# Designing a minibinder for nucleoid-associated protein Rru_A3472

Target, Rru_A3472: MKNIGQMLKQAQQLQTRMAEVQEELKAMDVSGQSAAGMCVVTLDGKGGVRSIKIDPSLVDPKETEVMEDLIVAAFNDAKAKVDEMVKEKMSELTGGLKLPPGMSLPF

Starting binder: EDLKNMSLVDKYTYLANILSEFDKIADIYENEVLKIEDEEEREKLEKEVREKFEKTLKKYLEFVKANQ

In silico complex, binder last:
């Protein structure tokens, strides 16, 4: 009784923390860049796109492939940062539940 | 579903479902088990709750292991 009650209380705290993390991720701004900052993509922590900023010097109607490649690079940079932040939040949730002293699992 | 091959979004959803299972188990413990006055009846339901908790905890620990 005592050990299972403690574990359930810890699990409830993690569920509350999970709900908070969801809102924190949604509120985040995560920027990735390419071309030394001339192309910037901003995502939220859930991968939603907030904005794309392109330096006018990159805009050439006759050379669209270069701009497209730089947008992809900036997007991938932003996504890698989002993935790292999500992994950090998930690590908090996966490291937060531990067996009480003296408790062992039957399997 | 393969825990190692899940997308990051799917991993997050899977974890949320595990934590929701814990919350449901905690509800039963707090609102049913702890309110039973007959000791024999209370111990029977508590054993069922413990079994559910251990199964869910196994899922959680397997997820933790696969998600390192």
């Amino acid at each position: 009784m005592k050990n299972i009650g403690q574990m359930l209380k810890q699990a409830q705290q993690l569920q509350t923390r999970m709900a908070e993390v969801q809102e924190e991720l949604k509120a985040m701004d995560v920027s990735g860049q390419s071309a030394a900052g001339m192309c910037v993509v901003t995502l939220d922590g859930k991968g939603g796109v907030r904005s794309i900023k392109i330096d006018p010097s990159l805009v050439d109607p006759k050379e669209t492939e270069v701009m497209e490649d730089l947008i992809v690079a900036a997007f991938n940079d932003a996504k890698a940062k989002v993935d790292e932040m999500v992994k950090e939040k998930m690590s908090e949730l996966t490291g937060g539940l531990k067996l009480p002293p003296g408790m062992s699992l039957p399997f | 579903e393969d825990l190692k091959n899940m997308s990051l979004v799917d991993k997050y959803t899977y974890l949320a479902n595990i934590l929701s299972e814990f919350d449901k188990i905690a509800d039963i413990y707090e609102n049913e088990v702890l309110k039973i006055e007959d000791e024999e009846e209370r111990e029977k339901l508590e054993k069922e709750v413990r079994e559910k908790f251990e199964k869910t905890l196994k899922k959680y620990l397997e997820f933790v292991k696969a998600n390192q």

All structures and binding effects described here are computed estimates, and none has been tested by experiment.

## Helix 2 and the central aromatics

The first variant is Lys58Met/Phe63Asn, in binder helix 2. Lys58 rests against target Phe107, and Phe63 against target Met90 and Thr94. It scores far below the starting design and cannot be docked reliably. A small amide probably covers Met90 poorly, although either substitution could be responsible.

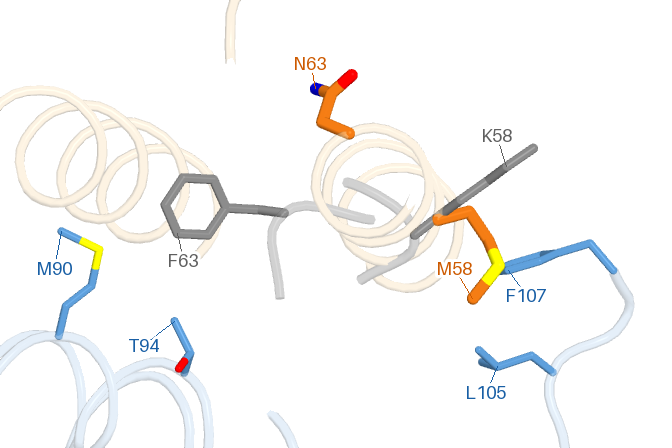
Lys58Met/Phe63Asn near target Met90, Thr94, Leu105 and Phe107, with old side chains gray, new ones orange and target residues blue. Only one of the repeated predictions is pictured each time, with dashes for its possible hydrogen bonds; the text follows the consensus of the predictions, so the two can differ.

In Glu54Thr/Tyr60Leu, the outgoing Glu54 touches target Pro106. Tyr60 contacts target Leu14, Thr94 and Leu97 and hydrogen-bonds to the backbone of Leu93, Thr94 and Leu97. The modelled interaction gets weaker, and the pose is uncertain. Leucine has no hydroxyl to offer that backbone, a plausible cause that cannot be separated from the change at 54.

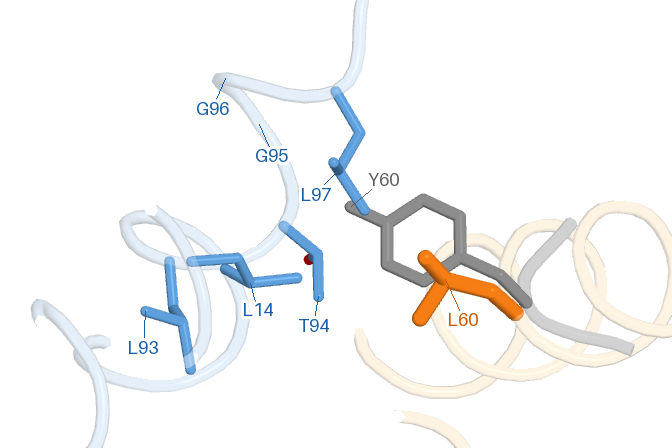
Tyr60Leu beside target Leu14 and the stretch from Leu93 to Leu97.

Phe22Trp enlarges a helix 1 ring that lies against target Ala11 and Leu97. The ranking is essentially unchanged, so the starting design remains the running best. Tryptophan keeps the same partners while binder Lys11 and Tyr12 lose some contact, suggesting that extra bulk fits here but adds little.

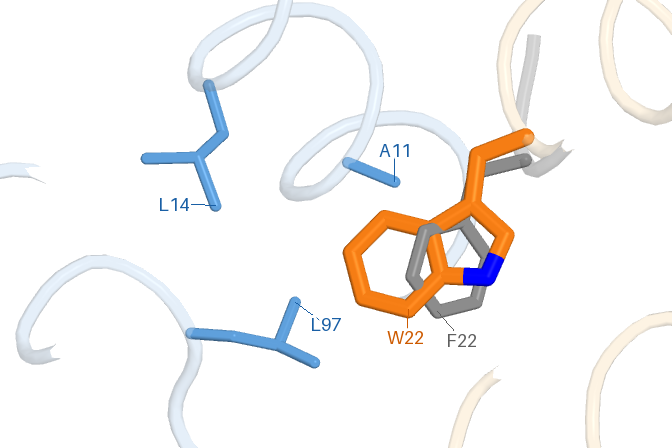
Phe22Trp with target Ala11, Leu14 and Leu97.

Glu46Arg/Leu57Tyr replaces a glutamate that grazes target Ile4 and a leucine nestled among target Met7, Leu97 and Leu105. The result is a predicted loss, with no dependable binding mode. Tyrosine may be too large or polar for this greasy site, though the charge reversal could also matter.

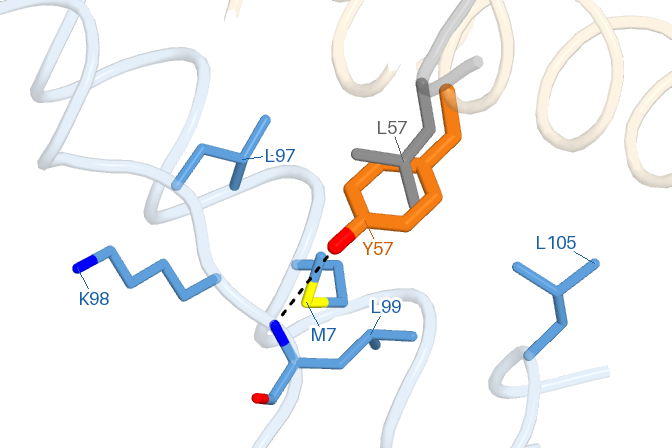
Leu57Tyr among target Met7, Leu97, Leu99 and Leu105.

Next comes Arg50Lys/Val64Lys, where Arg50 meets target Ile4 and Val64 meets target Thr94. This variant ranks worse and its placement is unresolved. Arginine to lysine is conservative, so suspicion falls on the long, charged side chain replacing a compact valine. The starting design stays in place.

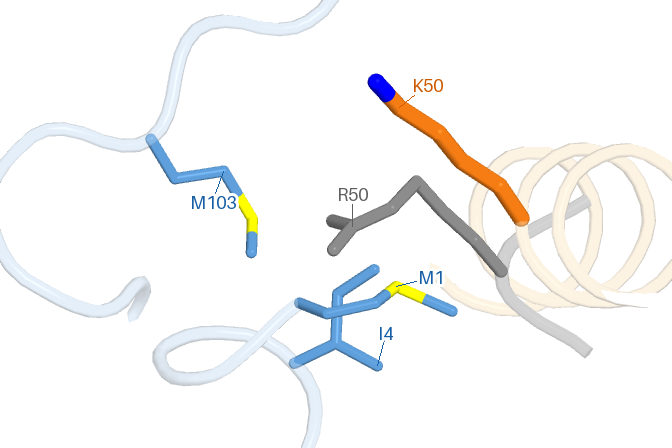
Arg50Lys near target Met1, Ile4 and Met103.

## Around target Met18 and the Met7 patch

Ala16Asp puts a charge on helix 1 where alanine contacts target Met18. The modelled interaction gets stronger, making this the running best. Asp16 only brushes Met18, while binder Tyr12 gives up target Gln22, reaches Leu93 and forms hydrogen bonds to the backbone of Val86 and Met90. The benefit may be indirect, since the aspartate's own contacts do not explain it.

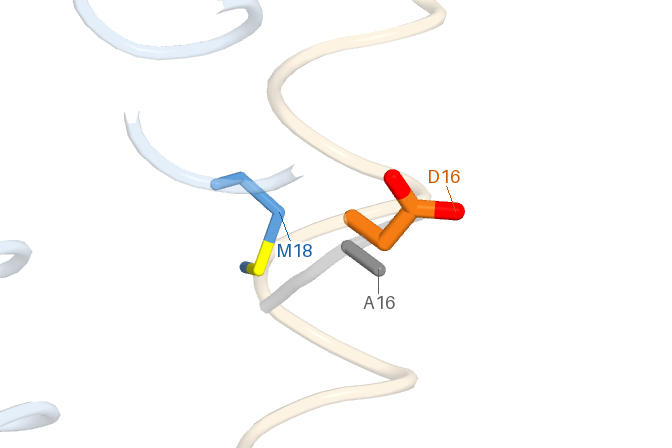
Ala16Asp next to target Met18.

Leu57Thr shortens the binder leucine, which now lies against target Met7 and Leu105. A large predicted loss follows, and the model cannot settle on a pose. This lone substitution shows that position 57 is sensitive. Together with the tyrosine variant, it suggests a need for a nonpolar side chain of about leucine's size.

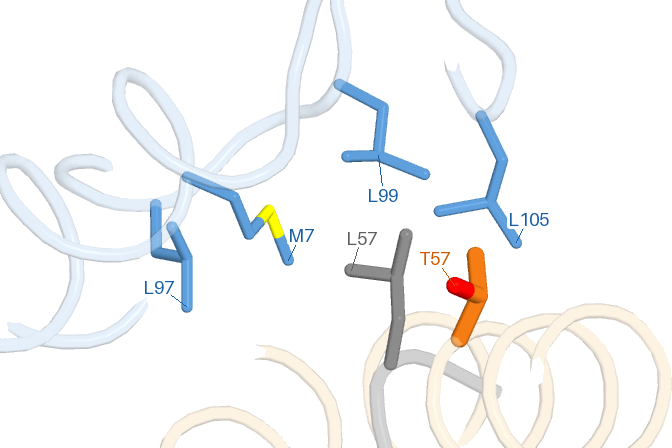
Leu57Thr with target Met7, Leu97, Leu99 and Leu105.

Leu15Asn/Phe53Leu alters both helices. Leu15 contacts target Met18 and Leu93, while Phe53 covers target Ile4, Met7 and Leu8. The pair scores far below the running best, without a trustworthy pose. Both substitutions remove hydrophobic surface, and either could account for the drop.

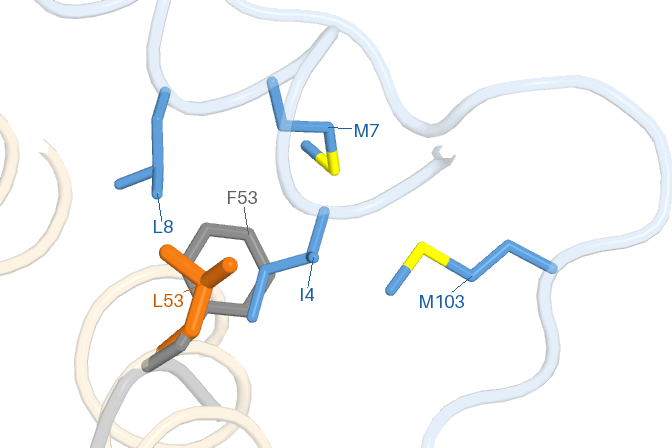
Phe53Leu facing target Ile4, Met7, Leu8 and Met103.

Leu61Met changes a residue in only glancing contact with target Leu105 and Phe107. The predicted interaction holds level, and the substitution is not kept. Methionine settles against Phe107, and binder Ser20 gains a hydrogen bond to target Gln15. Added contacts evidently need not improve the ranking.

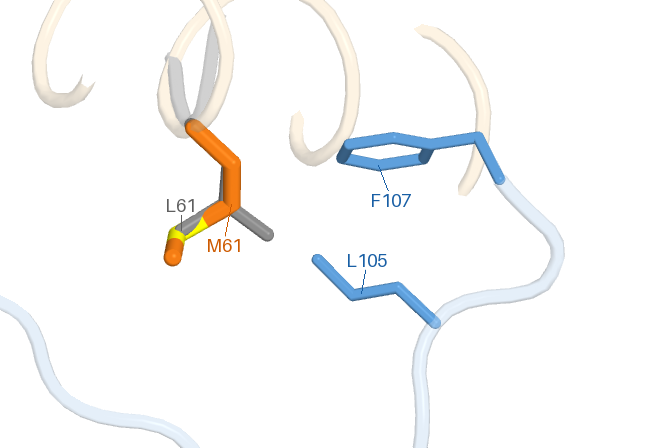
Leu61Met beside target Leu105 and Phe107.

## The ends of helix 1 and the core between them

Glu30Phe replaces a glutamate that just reaches target Gln12. It scores above the running best and is carried forward. The ring lies across target Gly5, Leu8 and Lys9. Glycine leaves an exposed spot on a helix, so a flat ring can probably sit close there and bury the neighbouring nonpolar atoms.

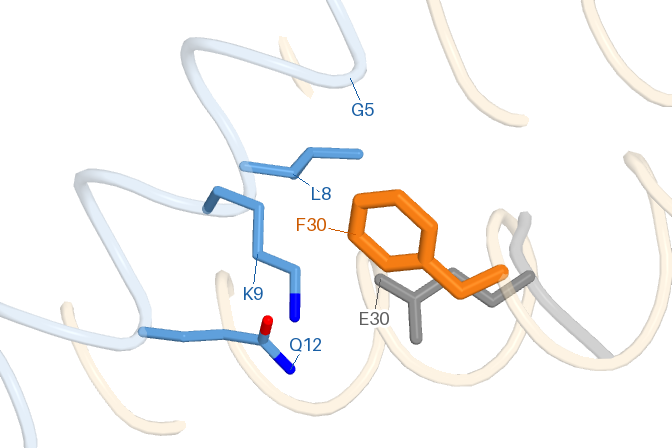
Glu30Phe against target Gly5, Leu8, Lys9 and Gln12.

Leu8Pro/Tyr12Met acts at the other end of binder helix 1. Leu8 touches target Val86. Tyr12 contacts target Met18, Val21, Leu25, Val86, Met90 and Leu93, besides making its backbone hydrogen bonds. The pair brings a predicted gain, and both substitutions are kept.

Pro8 meets target Asp83, Val86 and Lys87, while Met12 fits among Met18, Val86, Lys89, Met90 and Leu93. Proline is often tolerated near the start of a helix, and flexible methionine may suit this largely nonpolar groove well enough to offset the lost hydrogen bonds.

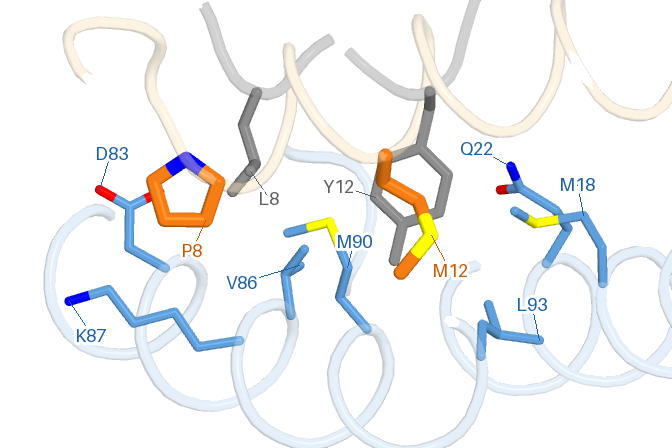
Leu8Pro/Tyr12Met with target Met18, Asp83, Val86, Lys87, Met90 and Leu93.

Met12Arg/Leu15Phe changes that methionine and the leucine beside it, which share target Met18 and Leu93. The modelled interaction gets much weaker. Arg12 retains only target Met90, while Phe15 spreads onto Met90 and Thr94, and binder Pro8, Lys11 and Asp16 all lose contacts. The charge may be unable to enter the groove, or the ring may crowd it.

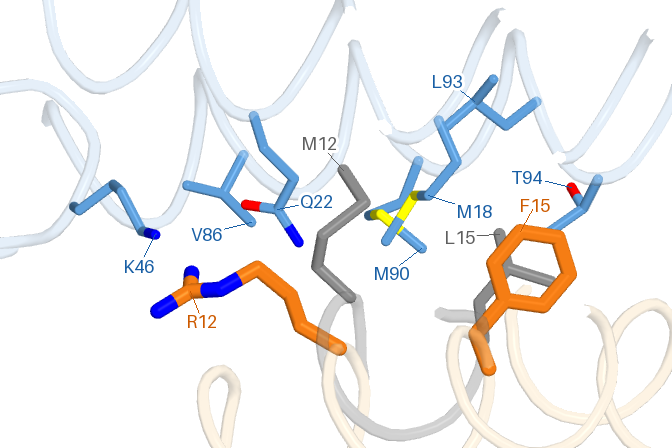
Met12Arg/Leu15Phe near target Met18, Val86, Met90, Leu93 and Thr94.

Phe53Lys swaps the ring over target Ile4, Met7 and Leu8 for a charged chain. It ranks far worse. The pose shifts, with Lys53 contacting target Gly102, Met103 and Phe107 and hydrogen-bonding to the backbone of Leu105 and Phe107. These bonds apparently cannot replace the hydrophobic cover. Like the earlier leucine variant, this points to a need for a large nonpolar ring.

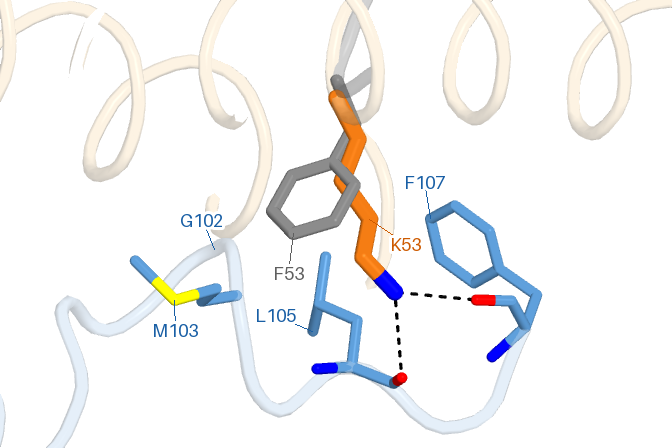
Phe53Lys with target Gly102, Met103, Leu105 and Phe107, the old binder overlaid on the variant's pose.

Pro8Leu/Arg50Lys restores the leucine at 8, where proline meets target Asp83, Val86 and Lys87, and revisits the arginine against target Ile4. It scores about even with the running best and is set aside. Leu8 keeps Asp83 and Lys87, Lys50 touches Met1 and Ile4, and binder Met12 loses part of its groove. Unless the effects cancel, both positions are tolerant. That would point to Met12 behind the earlier predicted gain, and to Lys64 behind the Arg50Lys/Val64Lys loss.

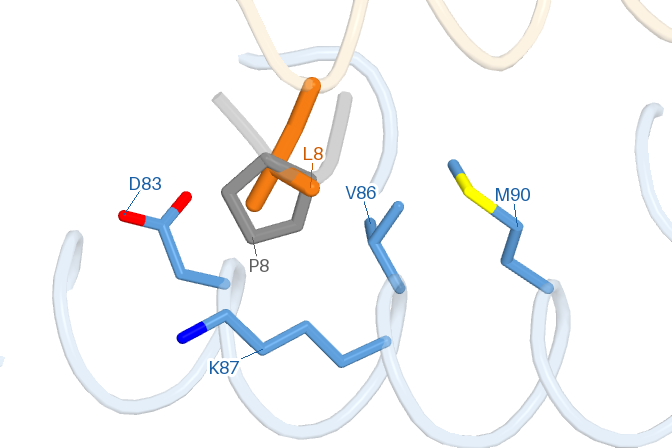
Pro8Leu beside target Asp83, Val86, Lys87 and Met90.

## The polar rim and the target's N-terminus

In Leu19Thr/Arg50Glu, the leucine being replaced contacts target Leu14, Gln15 and Met18, and the arginine contacts target Ile4. This variant ranks better and becomes the running best. Thr19 keeps the same partners. Glu50 touches Met1 and Ile4 and hydrogen-bonds to the Met1 backbone, while binder Glu54 also reaches Met1. An acid may complement the target's positively charged N-terminus, but neither substitution is tested alone.

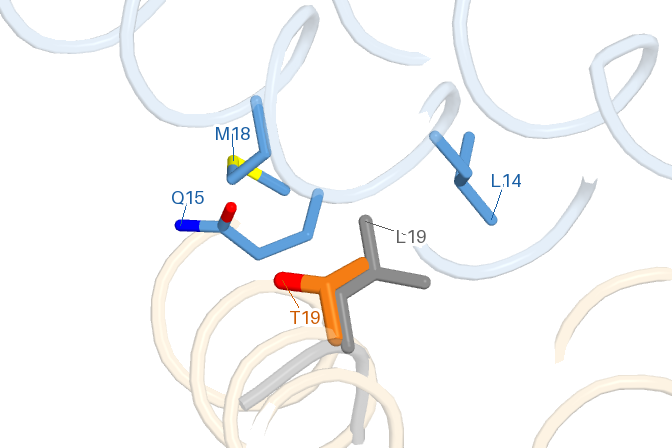
Leu19Thr with target Leu14, Gln15 and Met18.

Thr13Asp/Phe22Met changes a threonine with no consistent target partner and the ring against target Ala11 and Leu97. The prediction is a gain, so both are adopted. Asp13 forms a salt bridge with target Lys46 and a hydrogen bond to Gln22, and binder Asp16 now hydrogen-bonds to Gln15 and Gln22. Met22 keeps only Leu97. The new polar network is the likelier source of the gain, although methionine may contribute.

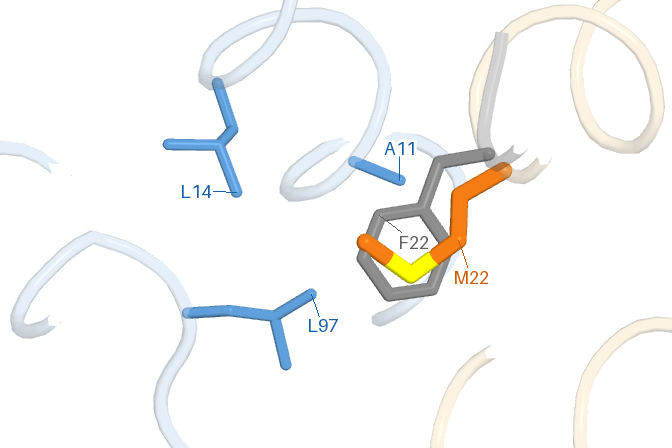
Phe22Met near target Ala11, Leu14 and Leu97.

## The interface as a whole

The best design carries Leu8Pro/Tyr12Met/Thr13Asp/Ala16Asp/Leu19Thr/Phe22Met/Glu30Phe/Arg50Glu. It ranks far better than the start, and its interface is predicted with confidence.

Final binder: EDLKNMSPVDKMDYLDNITSEMDKIADIYFNEVLKIEDEEEREKLEKEVEEKFEKTLKKYLEFVKANQ

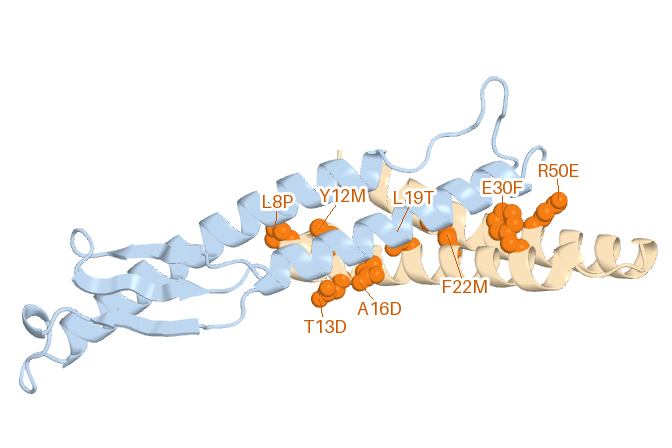
The final complex, with the target pale blue, the binder pale orange and side chains that differ from the start as orange spheres.

The predictions favor a hydrophobic core with polar partners at its rim. The firmest evidence is for binder Phe53 over target Ile4, Met7 and Leu8, Leu57 against target Met7 and Leu105, and an added ring at 30 over target Gly5. Paired substitutions give less certain support to Met12 and Leu15 in the target's Met18, Met90 and Leu93 groove, and to Tyr60, Phe63 and Val64 around target Thr94, where tyrosine can bond to the backbone.

At the rim, the models favor acids: binder Asp13 toward target Lys46 and Gln22, Asp16 toward Gln15 and Gln22, and Glu50 toward Met1. Binder positions 8, 22 and 61 appear to accept several nonpolar side chains, and 19 accommodates threonine. The predictions argue against shrinking the core residues or placing charged or polar groups among them, even when the replacement finds new hydrogen bonds.